The target was the dinitrogenase iron-molybdenum cofactor biosynthesis domain-containing protein of Mobiluncus mulieris.

Target sequence: MIIQVFAVPAVASWFDGFMRGWLKSAPHDILTMQTIAVPGSVAVPGVPVLPPRHLKLDSGAEQVVVFTPEITGEPGVGDLTSLVVSKVWRHGIQPVVALAMDTPLSRRQLAESGLSGVYLLAEQPNRSLEDWGKILGQTWHHD

Starting nanobody binder, numbered sequentially along the chain: QVQLQESGGGLVQPGGSLRLSCAASGTAFIYTTRGWYRQAPGKERELVASIFSVEITNYAESVEGRFTISRDNVKNTLYLQMNSLKPEDTAMYYCRDFLYQSWGQGTQVTVSS

The two are predicted to dock like this:
């Protein structure tokens, strides 16, 4: 499987640990990342950043993951999860899961967001990014 | 945008080795994924190997243990070391940048006695 990650620049560093964990559960999967400059983003040295208009679904990807500090529910470019879900609806069928620190959204709002799964780091403060990658790789990988 | 140029393909006997190179123009980013794809006649283009940064690698099952992907971020160049080549490895090999989703023109690898 190809897994396409879209990340806010501030949390692009989650990818190394997450990828290592995912590959423990699904050793032949391929993970790739685009980092997207949503409003309020700060440049991080060595991390490439694309403007929101350049966000592009990989035609070979079967799973989409979003890394964001917060799921706010703001439409369009205001929330990377909203932007990614909108792109998948228009151009794909891939399930979209979010890995975030937290969210002010209710369970009902999350259920209506178009996300197939929501994983909040703040609910499991002792869980490493590698453990998150392992769990999600076990849950979302399919042959 | 990034421009990619492959080299190092050719004709080789079964059991032989080749090293492919992919030079990239533009800014060298360390926290990106690049990979090698291949396309045999009448088949879809398939991912062979990928590398994130300089250390996190993945391989297709058919090439694991025989092929090694690496990159030199100073030279902005991606490599594929191909050992123990088999006739089924015969294909056009493409370099890909996953950030811009750009492709090289390809380099032909032919494994034949």
């Amino acid at each position: 499987m190809i897994i396409q990650v879209f990340a806010v620049p501030a949390v692009a560093s989650w990818f190394d640990g997450f990828m290592r964990g995912w590959l423990k559960s699904a050793p032949h999967d391929i993970l790739t990342m685009q980092t997207i400059a949503v409003p309020g983003s700060v440049a991080v040295p060595g991390v490439p950043v694309l403007p929101p208009r350049h966000l592009k679904l990989d035609s070979g990807a079967e799973q989409v993951v979003v890394f964001t500090p917060e799921i706010t529910g703001e439409p369009g470019v205001g929330d990377l999860t909203s932007l990614v879900v909108s792109k998948v609806w228009r151009h794909g069928i891939q399930p979209v899961v979010a890995l975030a620190m937290d969210t002010p959204l209710s369970r009902r709002q999350l259920a209506e967001s178009g996300l197939s799964g929501v994983y909040l780091l703040a609910e499991q403060p002792n869980r490493s990014l590698e453990d998150w990658g392992k769990i999600l790789g076990q849950t979302w990988h399919h042959d | 945008q990034v421009q990619l140029q492959e080299s190092g393909g050719g004709l080789v006997q079964p059991g032989g080795s080749l090293r492919l190179s992919c030079a990239a123009s533009g800014t060298a980013f360390i926290y990106t994924t690049r990979g090698w794809y291949r396309q045999a006649p009448g088949k879809e283009r398939e991912l062979v190997a990928s590398i994130f940064s300089v250390e996190i690698t993945n391989y297709a099952e058919s090439v694991e243990g025989r092929f090694t992907i690496s990159r030199d971020n100073v030279k902005n160049t991606l490599y594929l070391q191909m050992n123990s080549l088999k006739p089924e490895d015969t294909a056009m090999y493409y370099c890909r940048d996953f950030l811009y989703q750009s492709w090289g023109q390809g380099t032909q690898v032919t494994v034949s006695s």

All structures and binding outcomes here were predicted, with no measurements behind them.

The first trial changed binder Tyr31 to Arg and Tyr100 to Asn. Tyr31 had rested against target Gly46 and Val47, while Tyr100 had grazed target Leu50. The predicted hold on the target was looser than that of the starting design, which remained the current lead. No reliable pose emerged, and the cost could not be assigned to either lost ring.

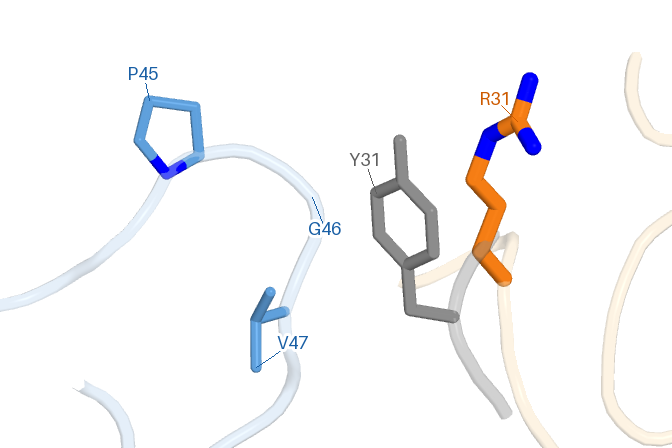
Tyr31 to Arg overlaid on the earlier pose, with the old side chain gray, the new one orange, and target Pro45, Gly46 and Val47 blue. These views use one predicted model apiece and draw its polar contacts as dashes; some don't hold up in repeat predictions, and the text doesn't count them.

The second trial changed binder Glu55 to Asp and Phe98 to Tyr. Glu55 had formed a salt bridge with target Arg20, and Phe98 had lain against target Thr32. The computed consequence for complex formation was a loss. The variant could not be placed with confidence; the shorter acid may have reached Arg20 poorly, or the added hydroxyl may have been costly to bury.

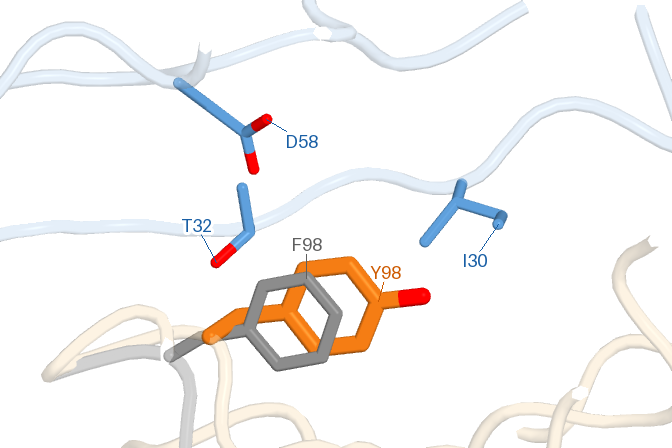
Phe98 to Tyr beside target Ile30, Thr32 and Asp58.

The third trial changed binder Arg96 to Ser, at a position that had formed a salt bridge with target Asp58. Predicted binding trailed that of the current lead. There was no dependable pose, but serine is short and uncharged, so loss of the ion pair was the likely cause.

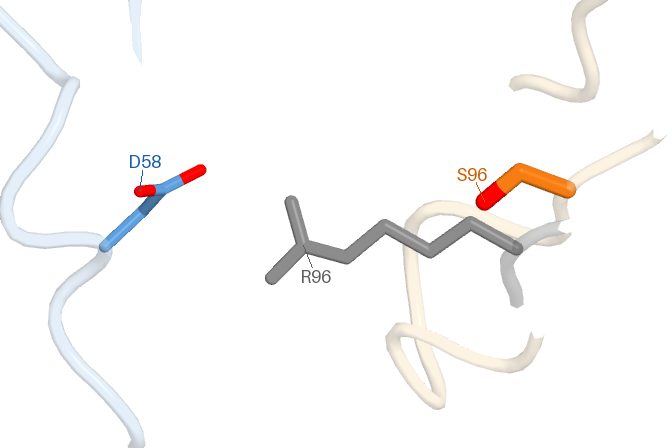
Arg96 to Ser beside target Asp58.

The fourth trial changed binder Asn58 to Lys. The asparagine had hydrogen-bonded to the target backbone at Pro27 and Asp29 and touched target His28 and Ile30. The variant was expected to bind less tightly than the current lead. Its placement was uncertain, though a compact amide plausibly suited this target loop better than a long, charged chain.

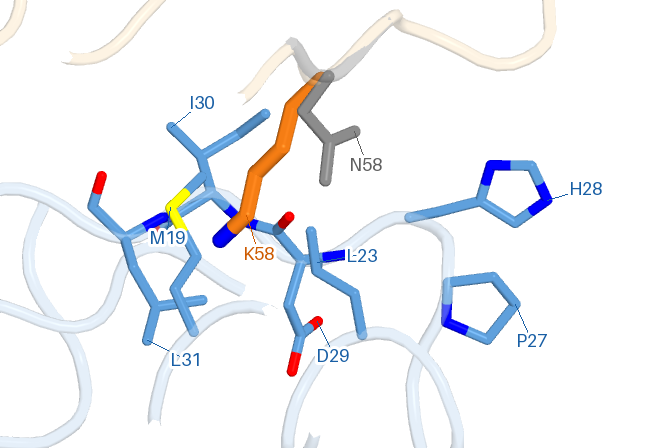
Asn58 to Lys overlaid on the earlier pose, near target Pro27, His28, Asp29 and Ile30.

The fifth trial changed binder Phe52 to Gly, Asn58 to Ile, Phe98 to Leu and Tyr100 to Val. On the target, these residues had respectively met helical Phe15 and Met19, the Pro27 loop, Thr32 and, faintly, Leu50. The mutations were predicted to leave a poorer binder. No clear pose resulted, and any of the three lost rings or the lost amide could have been responsible.

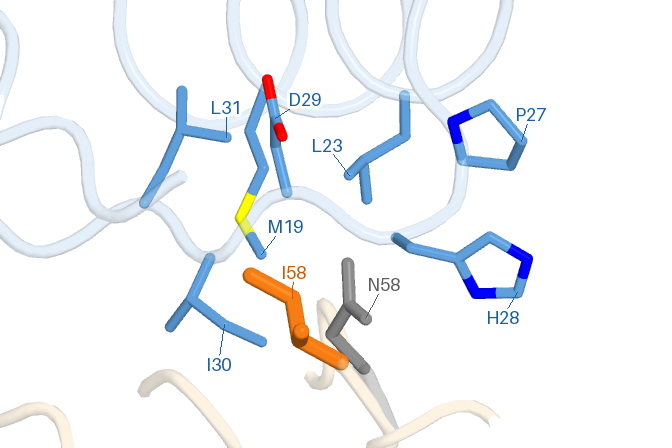
Asn58 to Ile overlaid on the earlier pose, near target Pro27, His28 and Asp29.

The sixth trial changed binder Phe29 to Met, Tyr31 to Phe, Asn58 to Lys and Tyr100 to Met. Their target partners had been, in order, Pro48, the Gly46 and Val47 pair, the Pro27 loop and, marginally, Leu50. In modelled binding, the variant was inferior to the current lead. Its contacts were unresolved, but Lys58 had already been unfavorable alone and may have sufficed.

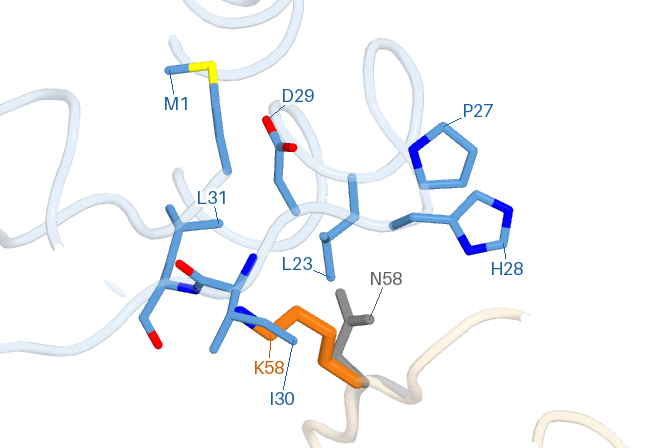
Asn58 to Lys overlaid on the earlier pose, near target Leu23, Pro27 and Asp29.

The seventh trial changed binder Tyr31 to Ile and Phe98 to Leu. The tyrosine had covered target Gly46 and Val47, and the phenylalanine target Thr32. The computed grip on the target loosened. No trustworthy pose was found; smaller aliphatic chains perhaps failed to replace one or both flat aromatic surfaces.

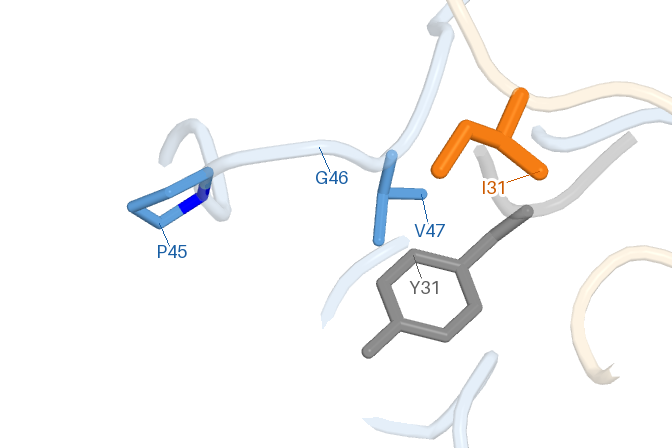
Tyr31 to Ile overlaid on the earlier pose, near target Pro45, Gly46 and Val47.

The eighth trial changed binder Gln101 to Ile. The glutamine had leaned on target Lys56 and hydrogen-bonded to its backbone. The prediction for complex formation was a gain, and the variant became the current lead. Ile101 gave up the hydrogen bond but lay against both Lys56 and Asp58 of the target, while binder Glu61 lost touch with target His28. The added packing probably outweighed a hydrogen bond that water could also supply.

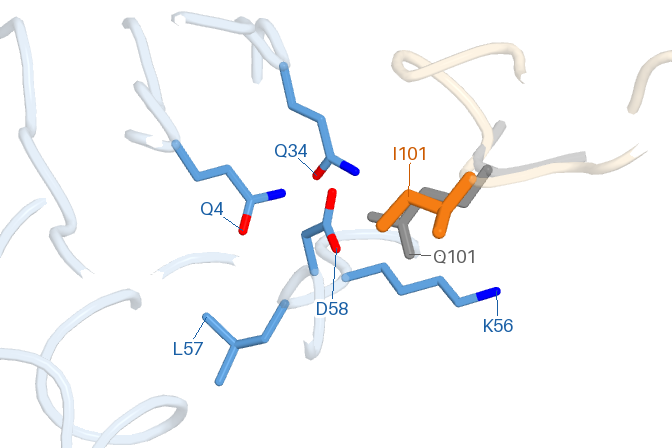
Gln101 to Ile beside target Lys56, Leu57 and Asp58.

The ninth trial changed binder Phe52 to Leu and Arg96 to Tyr. Phe52 had contacted target Phe15 and Met19, and Arg96 had paired with target Asp58. Predicted binding fell far behind that of the current lead. The variant had no convincing pose. Removing the charge probably hurt, as with Ser96, and the smaller residue at position 52 may have added to the cost.

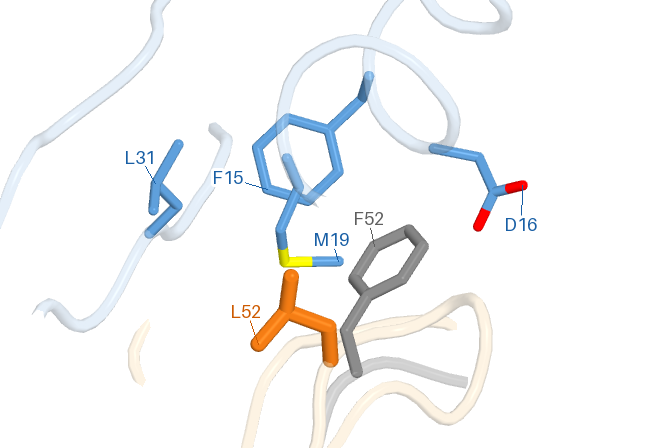
Phe52 to Leu overlaid on the earlier pose, near target Phe15, Met19 and Leu31.

The tenth trial changed binder Ile30 to Leu and Ser50 to Val. The binder's Ile30 had brushed target Gly46, while Ser50 had sat against the target's own Ile30. The variant was expected to bind more tightly and became the current lead.

Leu30 made no lasting contact and Val50 only skimmed target Ile30, so their own contacts did not explain the gain. The pose shifted, however: binder Phe52 left target Phe15 and gained target Leu23, Ile30 and Leu31. Binder Glu55 lost its salt bridge, and binder Ile56 parted from target Met19. A better hydrophobic seat for Phe52 may have repaid those losses.

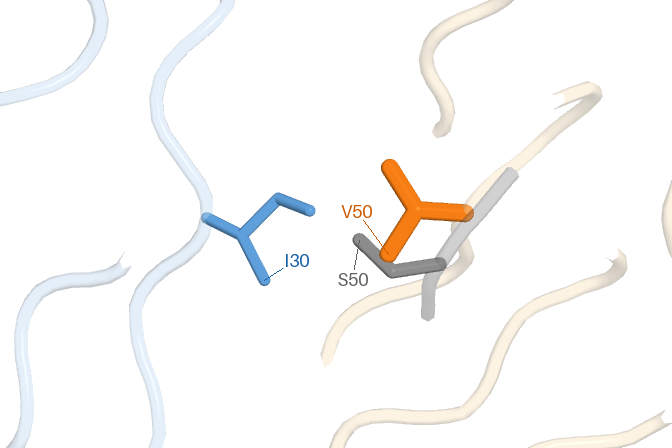
Ser50 to Val beside target Ile30.

The eleventh trial changed binder Phe29 to Gly, Phe52 to Gly, Asn58 to Thr and Leu99 to Lys. Phe29 had touched target Pro48, and Phe52 target Met19, Leu23, Ile30 and Leu31. Asn58 had hydrogen-bonded to target Pro27 and His28, while Leu99 had lain along the target strand from Thr32 to Gln34, making backbone hydrogen bonds. The predicted result was a far poorer binder. No pose could be trusted, but two glycines and a lysine presumably stripped away too much nonpolar surface.

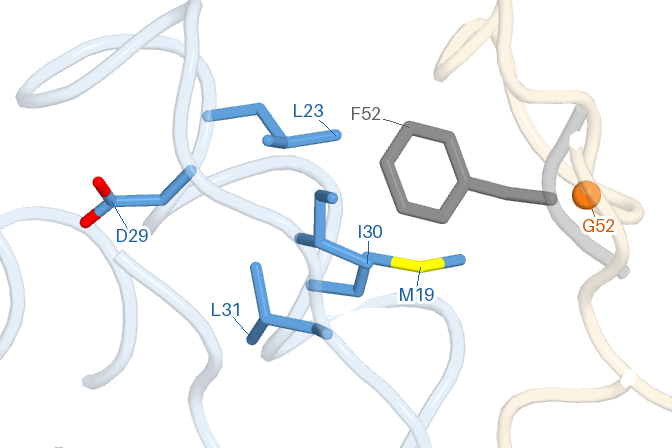
Phe52 to Gly overlaid on the earlier pose, near target Met19, Leu23, Ile30 and Leu31.

The twelfth trial changed binder Phe29 to Tyr and Thr57 to Ala. Phe29 had rested on target Pro48, whereas Thr57 had no regular partner. In computed binding the variant was superior, and it became the current lead. Tyr29 kept Pro48 and also reached target Gly46, while Ala57 stayed out of contact. Binder Val50 settled against target Ile30, and binder Asn58 lost its bond to target His28. Wider coverage of the Gly46 loop may have helped, although neither mutation was tested alone.

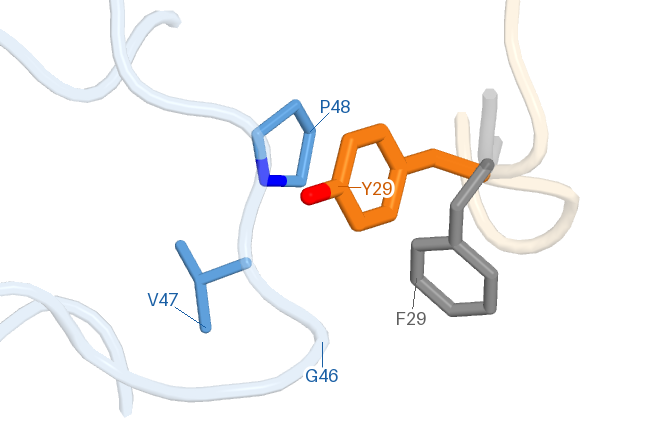
Phe29 to Tyr beside target Gly46, Val47 and Pro48.

The thirteenth trial changed binder Ala28 to Pro and Leu99 to Phe. Ala28 had made no persistent contact, and the Leu99 backbone had hydrogen-bonded to target Thr32 and Gln34. The predicted hold tightened, and both mutations were carried forward. Phe99 kept only the Gln34 bond but packed against target Gln34, Pro48 and Leu50. Binder Tyr29 lost target Gly46, and binder Phe98 lost target Ile2. The larger ring plausibly filled space between the target's strand and loop, while Pro28, still without a partner, may have stiffened the binder's CDR1 loop.

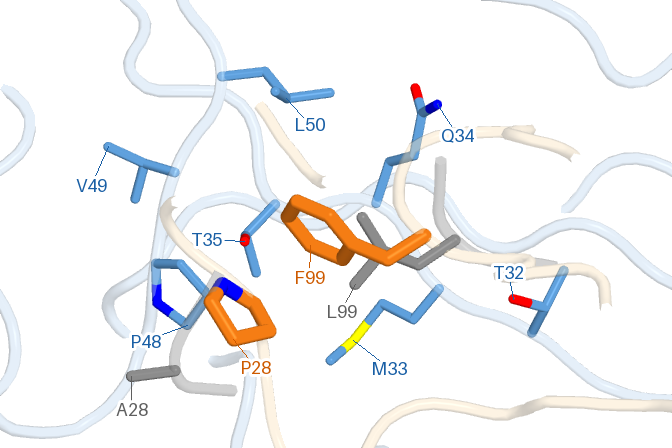
Leu99 to Phe and Ala28 to Pro, with target Gln34, Pro48 and Leu50.

The fourteenth trial changed binder Glu55 to Asp and Asn58 to Lys. Glu55 by then had no stable partner, and Asn58 hydrogen-bonded to the backbone of target Pro27. Modelled complex formation suffered a loss. Asp55 remained unengaged and Lys58 kept the Pro27 bond, so the contacts offered no explanation, although the result echoed the earlier Lys58 variants.

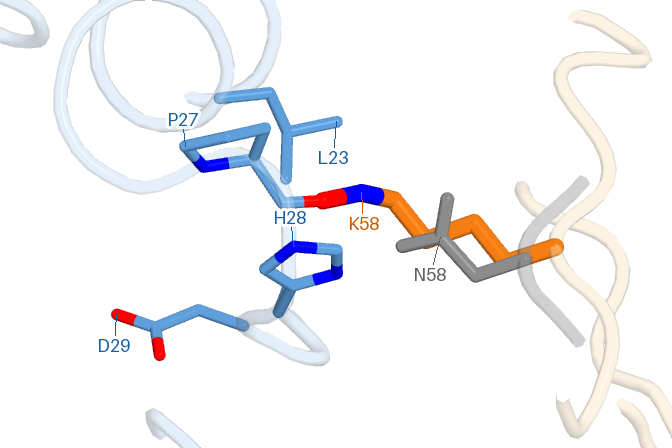
Asn58 to Lys beside target Pro27, His28 and Asp29.

The fifteenth trial changed binder Tyr29 to Arg, Phe52 to Tyr, Ile56 to Leu and Tyr100 to Leu. On the target, Tyr29 had touched Pro48; Phe52 had met Met19, Leu23, Ile30 and Leu31; Ile56 had met Leu23; and Tyr100 had grazed Leu50 and Lys56. Predicted binding surpassed that of the current lead, which this variant replaced.

Tyr52 nestled among target Phe15, Met19, Leu23 and Leu31 and hydrogen-bonded to the Leu31 backbone. Leu56 moved to target Met19, while Arg29 and Leu100 kept their predecessors' contacts. Binder Leu30 gained packing and a backbone-to-backbone hydrogen bond with target Gly46, and binder Tyr31 reached target Ala12. In exchange, binder Ser53 lost a hydrogen bond to target Asp16, and binder Val54 left target Met19 and Arg20. A ring that both filled a nonpolar patch and satisfied a backbone group was a plausible contributor, but the four mutations were not separated.

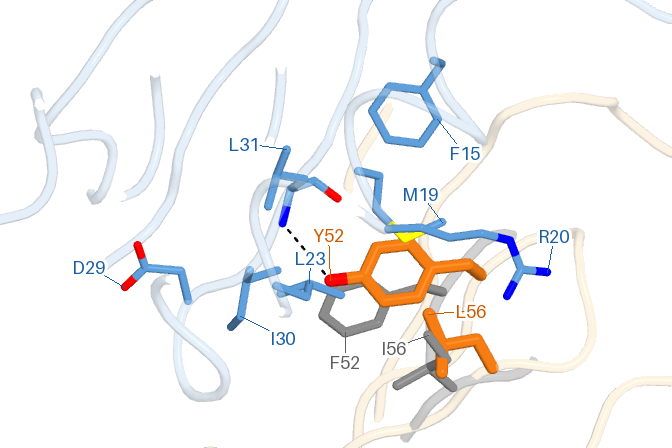
Phe52 to Tyr and Ile56 to Leu, with target Phe15, Met19, Leu23 and Leu31.

The sixteenth trial changed binder Leu30 to Asp and Val54 to Ala. Besides making its backbone bond, Leu30 had packed against target Gly46 and Val47; Val54 had touched target Asp16. The variant was expected to bind less tightly than the current lead. Asp30 merely brushed target Gly46 and Pro48, Ala54 scarcely reached target Asp16 and Arg20, and binder Tyr31 lost target Ala12, Phe15 and Asp16. A charge beside a nonpolar loop, a shorter chain beside the helix, or both probably weakened the packing.

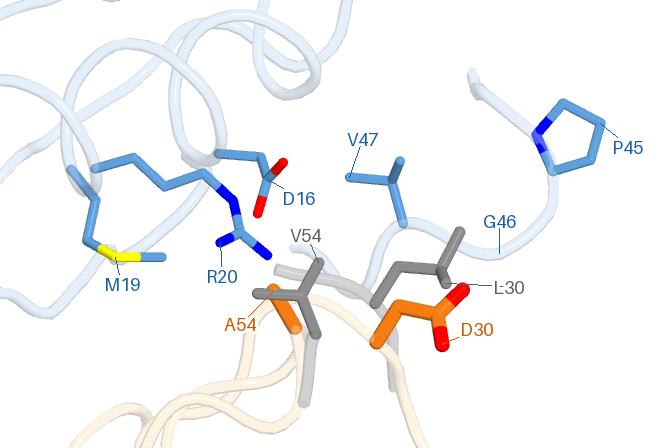
Leu30 to Asp and Val54 to Ala, with target Asp16, Arg20, Gly46 and Val47.

The seventeenth trial changed binder Leu30 to Phe and Arg96 to Tyr. Leu30 had held target Gly46 and Val47, and Arg96 had paired with target Asp58. The mutations were predicted to leave a much poorer binder. Phe30 touched target Gly46 and Pro48 without the backbone bond, Tyr96 offered Asp58 only a hydrogen bond, and binder Tyr31 lost target Ala12, Ser13 and Phe15. A neutral hydroxyl was probably a weak substitute for the charge, and the bulkier Phe30 may have displaced its neighbor.

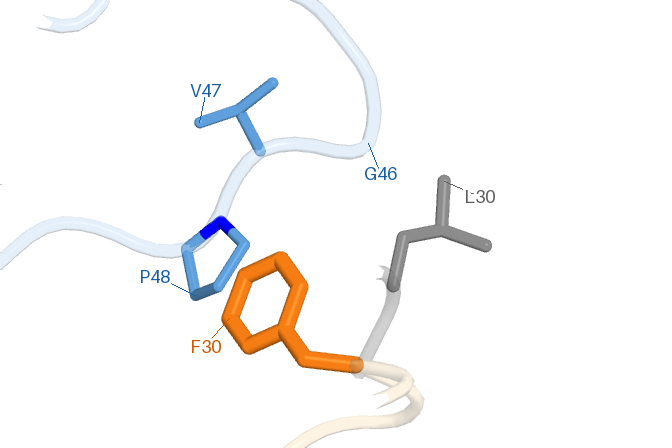
Leu30 to Phe near target Gly46, Val47 and Pro48, with the old binder overlaid on the new pose.

The eighteenth trial changed binder Tyr52 to Arg and Phe99 to Leu. Tyr52 had occupied the target's Phe15, Met19, Leu23 and Leu31 patch, and Phe99 had contacted target Gln34, Pro48, Val49 and Leu50. In predicted binding, the variant was far inferior to the current lead. No credible pose remained. Since earlier leads had tolerated Leu99, a charge in the nonpolar patch was the likelier main cause.

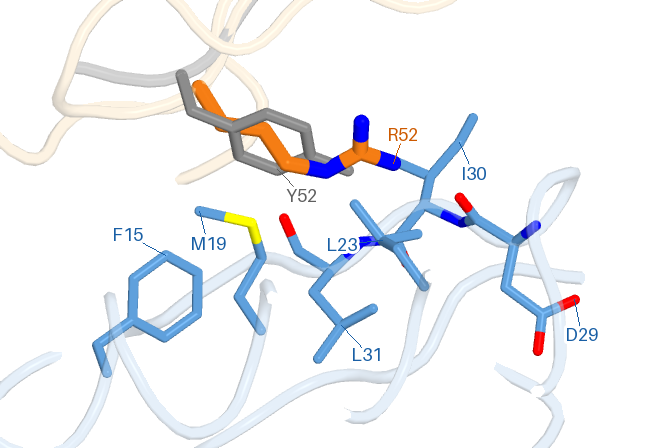
Tyr52 to Arg overlaid on the earlier pose, near target Phe15, Met19, Leu23 and Leu31.

The best design overall came from the fifteenth trial. It carried Pro28, Arg29, Leu30, Val50, Tyr52, Leu56, Ala57, Phe99, Leu100 and Ile101, had a confidently modelled interface, and was predicted to bind far better than the starting nanobody.

Final sequence: QVQLQESGGGLVQPGGSLRLSCAASGTPRLYTTRGWYRQAPGKERELVAVIYSVELANYAESVEGRFTISRDNVKNTLYLQMNSLKPEDTAMYYCRDFFLISWGQGTQVTVSS

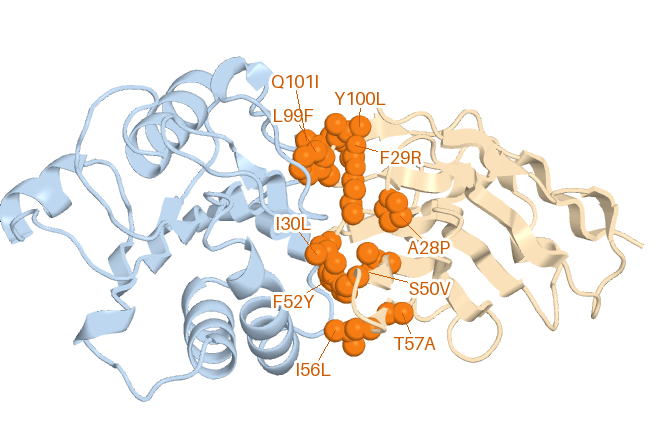
The whole final complex, with the target pale blue, the binder pale orange and side chains that differ from the start as orange spheres.

Taken together, the predictions favored a largely nonpolar binder surface supported by backbone hydrogen bonds and one salt bridge. Binder position 52 suited an aromatic ring against target Phe15, Met19, Leu23 and Leu31, with tyrosine adding a hydrogen bond. Phenylalanines at binder positions 98 and 99 lined the target strand from Ile30 to Gln34, the latter also reaching the Pro48 loop. Binder Leu30 held target Gly46 and Val47, and binder Tyr31 spanned from that loop to the helix around Phe15. At target Asp58, the predictions favored the positive charge of binder Arg96, with isoleucine preferred to glutamine at nearby position 101; both preferences rested on single mutations.

The predictions disfavored removing that charge or placing lysine at binder position 58. On the weaker evidence of combined mutations, they also disfavored losing the ring at binder position 31, 52 or 98, introducing a charge at 30, 52 or 99, and enlarging Leu30 to phenylalanine.